Biochemist: This site on the DUF1311 domain-containing protein from Gluconacetobacter is mostly helical, with acidic and basic side chains lying beside hydrophobic ones and a glycine-rich loop. How does an antibody Fv cover the greasy parts while accommodating the charges?

The target: MLSQRRKSSAFRAMFLLALLGGMASAHAQHMNAADAPCRAMTQNHPLVACLAAAEKQADLQRASTYRQITDAVTSQTRMELDRSERAWTAYRDAFCDTEYDSFAGGSGGPPARLACLEALTRHHIADLQTAFHWRVEKFGGTALSNTP

The starting Fv: VH: DVQLQESGPSLVKPSQTLSLTCSVTGDSISNSVVSWIRKFPGNRLEYMGYVDYDGQANYNPSLKSRISITRDTSKNQYYLDLNSVTTEDTATYYCANGRFKYWGQGTLVTVSA VL: DIVLTQSPATLSVTPGNSVSLSCRASQSIYEFLHWYQQKSHESPRLLIKYTKTLMSGIPSRFSGSGSGTDFTLSINSVETEDFGMYFCQQGVDEPKTFGGGTKLEIK

This is the structural model for those sequences.
Amino acid sequence: MLSQRRKSSAFRAMFLLALLGGMASAHAQHMNAADAPCRAMTQNHPLVACLAAAEKQADLQRASTYRQITDAVTSQTRMELDRSERAWTAYRDAFCDTEYDSFAGGSGGPPARLACLEALTRHHIADLQTAFHWRVEKFGGTALSNTP
Amino acid sequence: DVQLQESGPSLVKPSQTLSLTCSVTGDSISNSVVSWIRKFPGNRLEYMGYVDYDGQANYNPSLKSRISITRDTSKNQYYLDLNSVTTEDTATYYCANGRFKYWGQGTLVTVSA
Amino acid sequence: DIVLTQSPATLSVTPGNSVSLSCRASQSIYEFLHWYQQKSHESPRLLIKYTKTLMSGIPSRFSGSGSGTDFTLSINSVETEDFGMYFCQQGVDEPKTFGGGTKLEIK
Repeated sequence: MLSQRRKSSAFRAMFLLALLGGMASAHAQHMNAADAPCRAMTQNHPLVACLAAAEKQADLQRASTYRQITDAVTSQTRMELDRSERAWTAYRDAFCDTEYDSFAGGSGGPPARLACLEALTRHHIADLQTAFHWRVEKFGGTALSNTP
Repeated sequence: DVQLQESGPSLVKPSQTLSLTCSVTGDSISNSVVSWIRKFPGNRLEYMGYVDYDGQANYNPSLKSRISITRDTSKNQYYLDLNSVTTEDTATYYCANGRFKYWGQGTLVTVSA
Repeated sequence: DIVLTQSPATLSVTPGNSVSLSCRASQSIYEFLHWYQQKSHESPRLLIKYTKTLMSGIPSRFSGSGSGTDFTLSINSVETEDFGMYFCQQGVDEPKTFGGGTKLEIK
């Protein structure tokens, strides 16, 4: 009884989001997520511009976070992290290509891709911080052994 | 993988309708998005339009109401109709998927009196 | 419409040398610039998507760079199989448009 009510509540929330989303279905695209950037933009050109900036900023933050982590780990751990980062980048790009494809080359494709790239990058930053924040705090930025 | 092949007449008279077929084979064929692109003499490429998974078409405004792109999902065929052609419509016509990764071999259509 | 201007129109090169092909957009297309190769009597072949992402099966001597309005396709150590037409294409704004092409030829 309670588990069915919880499932019904999730279903009703999903249904309500679809109604508020207009032409887009609830949970259809990253650009429509509650935490998506640029949601105030209603015109395609400003939306693409806003999302392009958000994606660029997320990638800059990812690169900075990643550098702080690699400065705080051994060279062997860095090699393994580099392999993981390349695999994640390939995954992100391939996944967001599929979201782009759902628009069949129409004008919704570019904002959908950019929003997807931003979101997956922001989630990846959180994962990197979850895994390695403690090392960055203890060893990051330090040159305690600043001789080669 | 996806394969596309154009077919239709190689010669069309001015003022007539140019009609071409794109036959698609490969995985997930019924969900394919097909675009039409043409290459004019002198190597200029022009995107003409597409038809999507729902049968909705989007056209280059330069072709306005002269163009129709339709499909028959039971045959995995996609159709281009271009009305009221002139000699300026002489080109090699290609069909491609929506991301232009897979292209047909192209078919030259000459519009001549 | 977004106009893509490719230069030079023709580029003559001796195999083994490196070349760069230019594509300029009339307005920002961000990273949504794609490159195609078309050899004589063949269909266009997608080489690079999203400015710099090399398609599977394309030799690593090909690379792409740029953003916004200025884009470059580079071929390091041109091989005889590389001769043909090269087109850039934008898909950020409708209608999708192609550049006028660069012919890469021997010598």

Structural biologist: All structures and binding changes here are computed, not measured. HC and LC denote the antibody's heavy and light chains, each numbered sequentially, and unprefixed residues belong to the target. At the start, LC aromatics meet the helices, HC R99 and LC K49 pair with aspartates, and both chains touch the loop from A104 to G106.

Biochemist: The first step is F to Y at LC position 32, in CDR-L1. What happens?

Structural biologist: Predicted affinity falls. LC F32 rests against P110 and L114. Tyrosine also reaches Y100 and hydrogen-bonds to R113, but HC R99 and LC K49 lose their salt bridges to D97, and LC Y30 leaves A49. Those losses may outweigh the new bond.

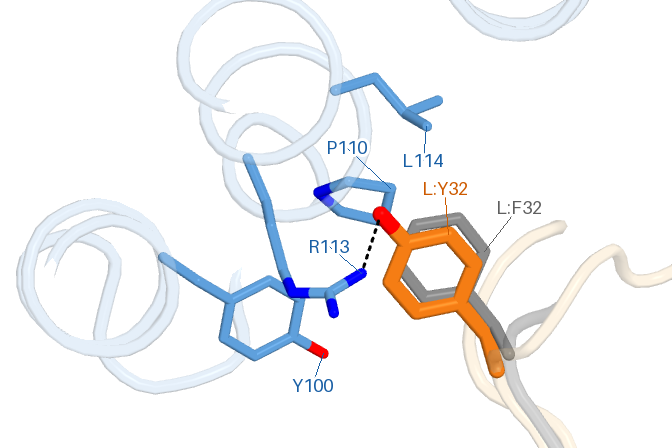
F to Y at LC position 32 beside Y100, P110, R113 and L114, with the old side chain gray, the new one orange and target residues blue. Here and below, any dashes link polar atoms that lie close in one sampled model; only those that persist from model to model count as bonds in the text.

Biochemist: And Y to F at LC position 50, in CDR-L2?

Structural biologist: Computed binding goes up, making this the baseline. Tyrosine hydrogen-bonds to D97 and touches R113, whereas phenylalanine lies against D97, Y100 and R113. LC F32 also gains Y100, though HC R99 loses its salt bridge to D97. Ring packing seems worth more here than the hydroxyl.

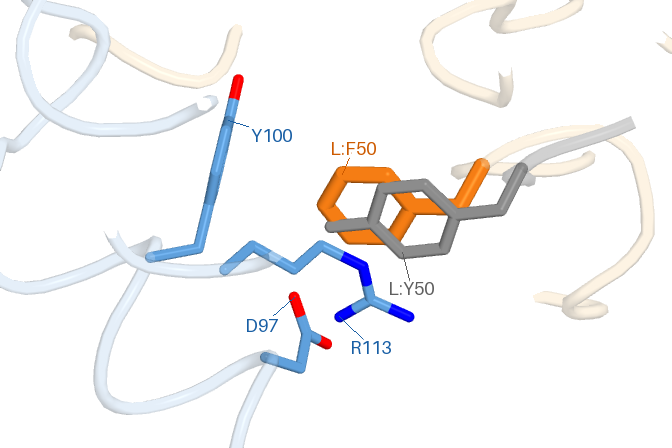
Y to F at LC position 50, with D97, Y100 and R113.

Biochemist: With LC F50 in place, what does F to Y at LC position 32 do?

Structural biologist: It is predicted to be neutral, so phenylalanine stays. Either ring contacts Y100, P110, R113 and L114. The hydroxyl adds a hydrogen bond to the P110 backbone, perhaps only repaying the cost of shedding water. The same swap can evidently fare differently as its neighbors change.

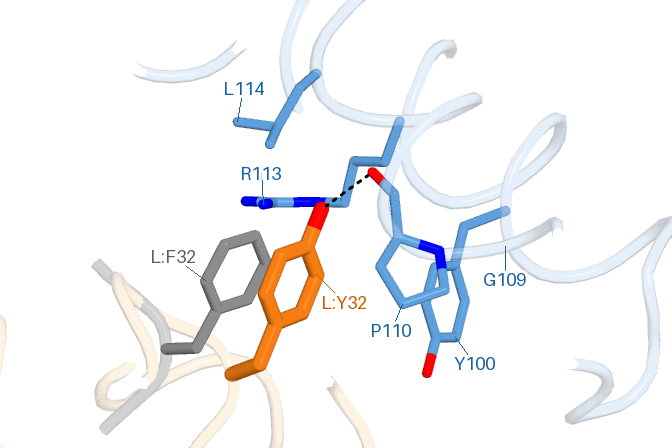
F to Y at LC position 32, with Y100, G109, P110, R113 and L114.

Biochemist: What about G to A at LC position 91, in CDR-L3?

Structural biologist: Predicted affinity is about the same. Both residues merely graze Y100 and P110, so the methyl group seems to find little to grip. The baseline keeps glycine.

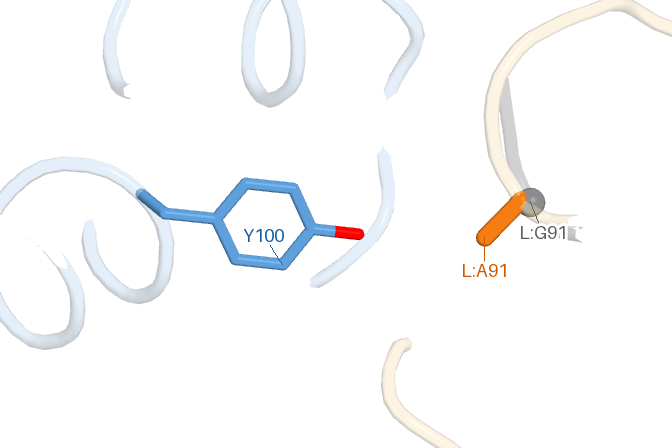
G to A at LC position 91, with Y100.

Biochemist: How does K to W at LC position 49, in the framework, fare?

Structural biologist: It is predicted to destabilize the complex. Lysine forms a salt bridge with D97. Tryptophan leans on D97 and Y100 but cannot complement the charge, and LC F32 loses touch with R113. A large ring looks like a poor trade for that ion pair.

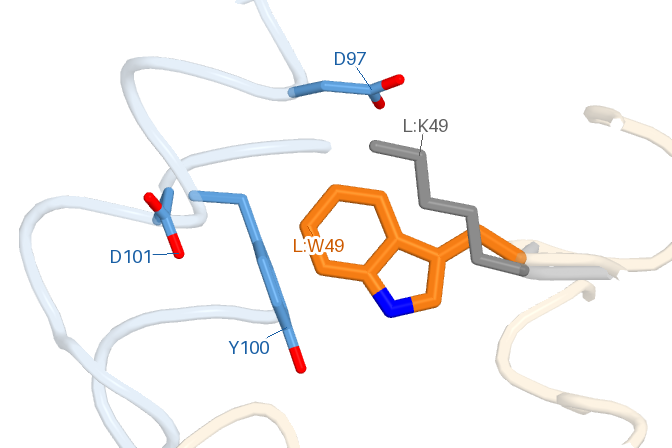
K to W at LC position 49, with D97, Y100 and D101.

Biochemist: Take Y to L at LC position 30, in CDR-L1.

Structural biologist: Predicted affinity is lower. Tyrosine covers V48, A49 and A52, while leucine keeps A52 and picks up L114. Leucine is hydrophobic enough, but presumably lacks the broad face to span those small helical side chains.

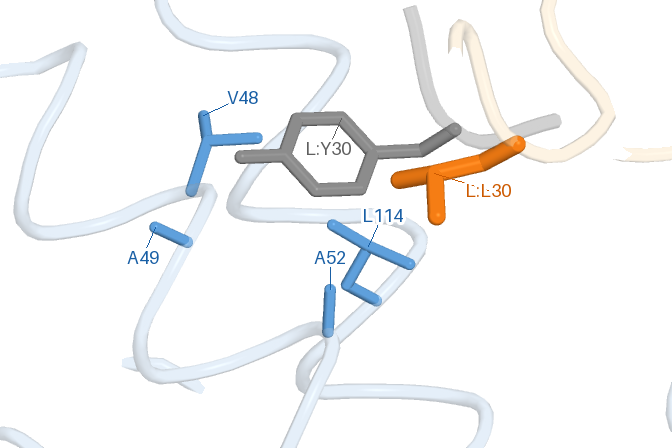
Y to L at LC position 30, with V48, A49, A52 and L114.

Biochemist: And F to L at LC position 32?

Structural biologist: Computed binding goes down sharply. Phenylalanine sits among Y100, P110, R113 and L114, and leucine retains only P110. The likely reason is that a shorter, branched side chain cannot fill the space a flat ring occupies.

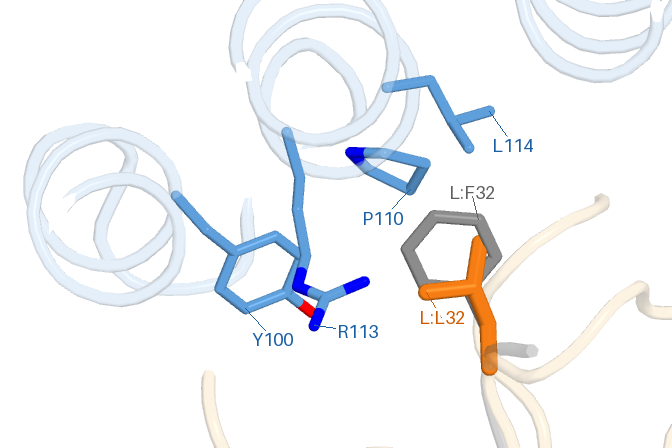
F to L at LC position 32, with Y100, P110, R113 and L114.

Biochemist: What comes of Y to R at LC position 30?

Structural biologist: The swap is predicted to be strongly deleterious. Arginine keeps A52 but gives up V48 and A49, and a hydrogen bond gained between LC D93 and H45 does not rescue it. Like leucine, it leaves the patch poorly covered, and putting a charge by a nonpolar surface probably adds to the cost.

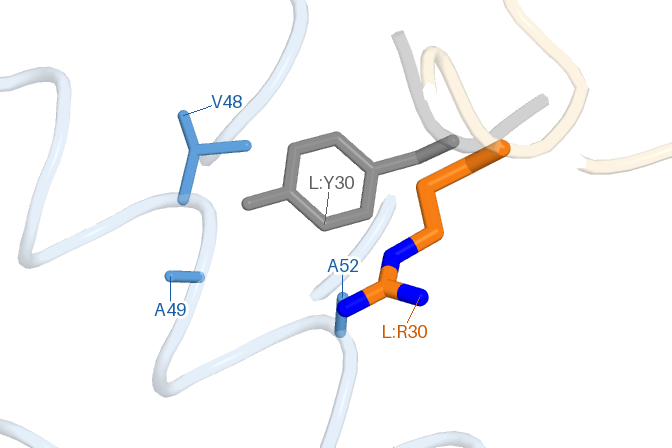
Y to R at LC position 30, with V48, A49 and A52.

Biochemist: On the other chain, V to I at HC position 33, in CDR-H1?

Structural biologist: Computed binding holds level. Both side chains touch A104, and the extra carbon finds no new partner. Valine remains in the baseline.

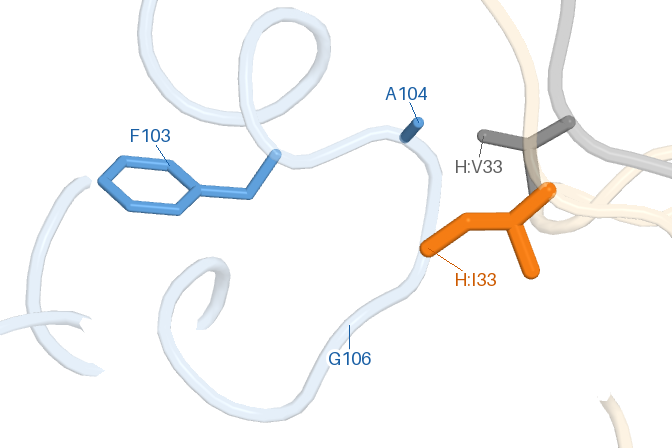
V to I at HC position 33, with F103, A104 and G106.

Biochemist: How about R to N at HC position 99, in CDR-H3?

Structural biologist: Predicted affinity rises, and asparagine joins the baseline. Arginine lies against D101 and forms a salt bridge with it, whereas asparagine offers it a hydrogen bond. The contacts alone do not explain the gain. Possibly a short, neutral amide costs less to desolvate and immobilize than a long, charged side chain.

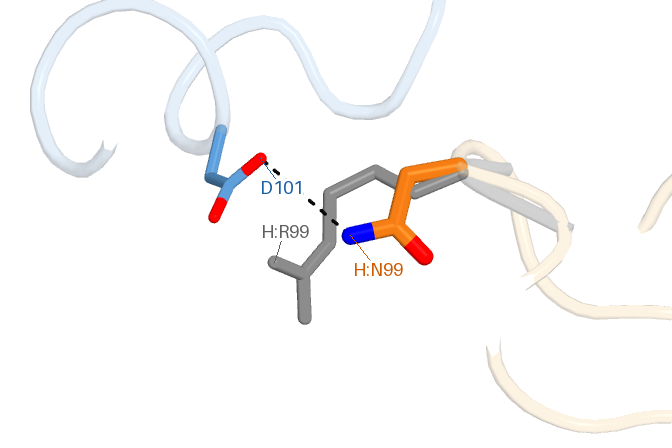
R to N at HC position 99, with D101 and the old binder laid onto the new pose.

Biochemist: What does D to N at HC position 52, in CDR-H2, do?

Structural biologist: It is predicted to be neutral and is not carried forward. Neither residue has a lasting contact with the target. Elsewhere, a salt bridge between LC E31 and R113 disappears, with no apparent net cost.

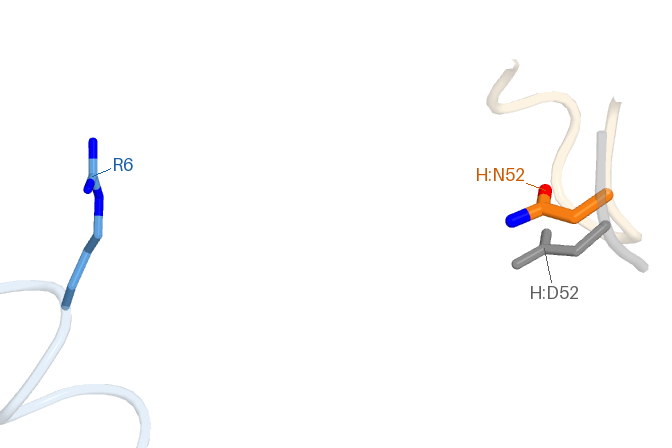
D to N at HC position 52, with R6.

Biochemist: And Q to H at LC position 27, in CDR-L1?

Structural biologist: Predicted affinity hardly moves, so glutamine stays. It just brushes H45, and histidine makes no persistent contact. The pose shifts and LC E31 again loses R113, suggesting that neither this position nor that salt bridge carries much weight.

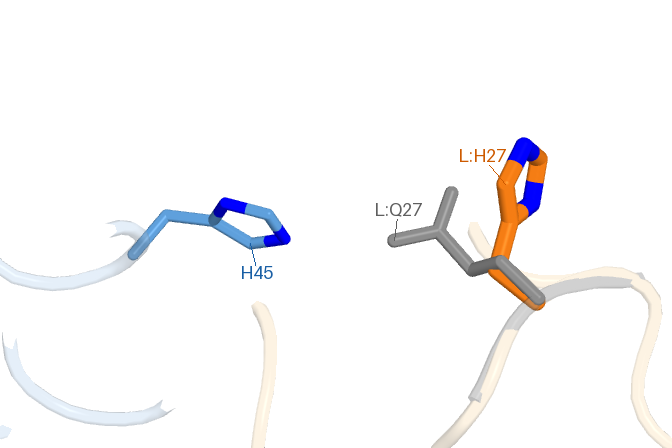
Q to H at LC position 27, with H45.

Biochemist: What about F to Y at LC position 50, now alongside HC N99?

Structural biologist: Predicted affinity falls steeply. Tyrosine keeps the ring contacts with D97, Y100 and R113 and even adds a hydrogen bond to D101, so the contacts do not account for the drop. Burying the hydroxyl may cost more than its bond returns, which would also fit the earlier preference for phenylalanine.

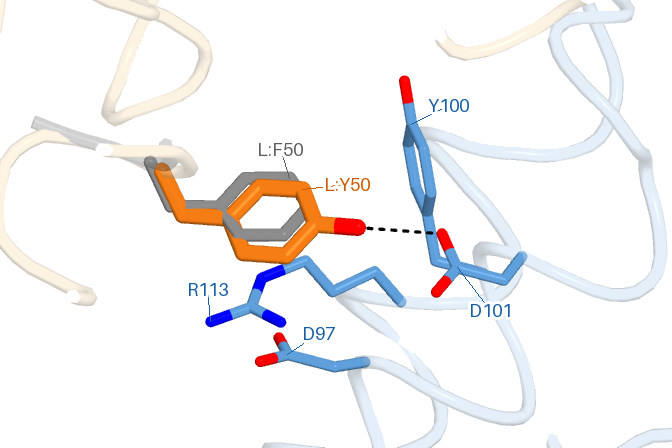
F to Y at LC position 50, with D97, Y100, D101 and R113.

Biochemist: And V to A at HC position 33?

Structural biologist: This is predicted to stabilize the complex and becomes the baseline. Valine presses against A104. Alanine only skims it, but HC Y53 now makes contact with A104. The smaller side chain may leave room for that ring to approach, which valine and isoleucine would not.

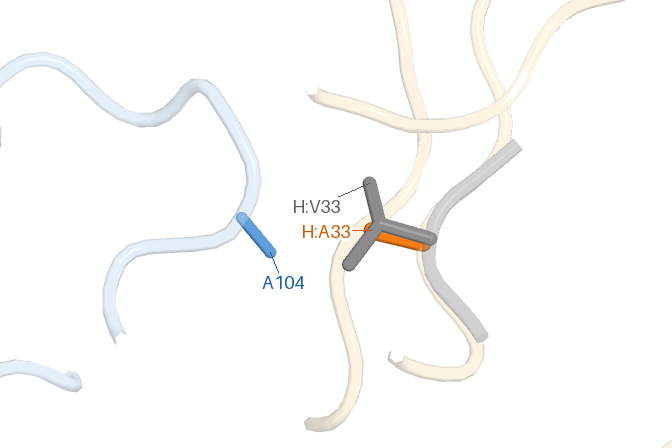
V to A at HC position 33, with A104.

Biochemist: What happens with F to Q at LC position 32?

Structural biologist: Predicted affinity is much lower, and the baseline stands. Glutamine keeps P110 but loses Y100, R113 and L114. HC Y53 also parts from A104, and LC V92 from P110. As with leucine, removing the ring appears to undo the local packing, and here the disturbance spreads further.

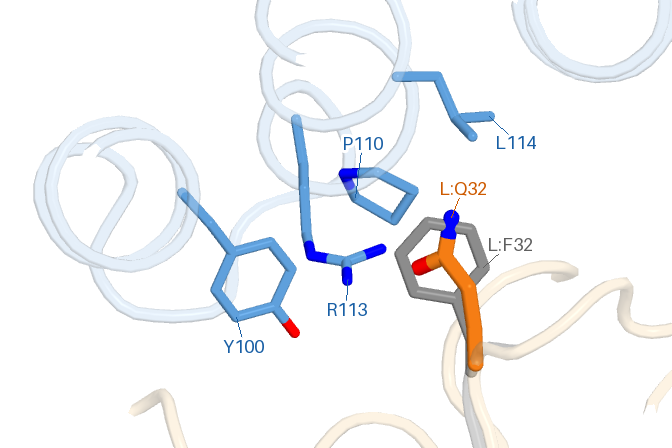
F to Q at LC position 32, with Y100, P110, R113 and L114.

Biochemist: Which design comes out best overall?

Structural biologist: The one combining LC F50, HC N99 and HC A33. Its predicted affinity is far higher than at the start, and its interface is modelled with confidence.

Its sequence: VH: DVQLQESGPSLVKPSQTLSLTCSVTGDSISNSAVSWIRKFPGNRLEYMGYVDYDGQANYNPSLKSRISITRDTSKNQYYLDLNSVTTEDTATYYCANGNFKYWGQGTLVTVSA VL: DIVLTQSPATLSVTPGNSVSLSCRASQSIYEFLHWYQQKSHESPRLLIKFTKTLMSGIPSRFSGSGSGTDFTLSINSVETEDFGMYFCQQGVDEPKTFGGGTKLEIK

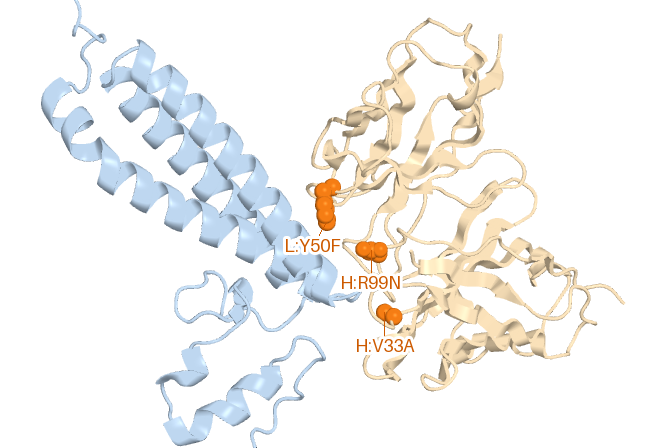
The whole final complex, with the target pale blue, the binder pale orange and side chains that differ from the start as orange spheres.

Biochemist: So what does this target want from a binder?

Structural biologist: The predictions favor an aromatic core: tyrosine at LC 30 across V48, A49 and A52, phenylalanine at LC 32 among Y100, P110, R113 and L114, and phenylalanine at LC 50 against D97, Y100 and R113. They favor lysine at LC 49 for D97, asparagine over arginine at HC 99 for D101, and a small residue at HC 33, with HC Y53 meeting A104. LC V92 on P110 and LC K96 bonding to the G105 backbone complete the modelled interface, though no swap tests them.

They disfavor leucine or arginine at LC 30, leucine or glutamine at LC 32, tryptophan at LC 49 and a hydroxyl at LC 50. Tyrosine at LC 32 is at best neutral. Here an extra hydrogen bond or salt bridge is no guarantee of higher predicted affinity, while losing a well-seated ring consistently lowers it.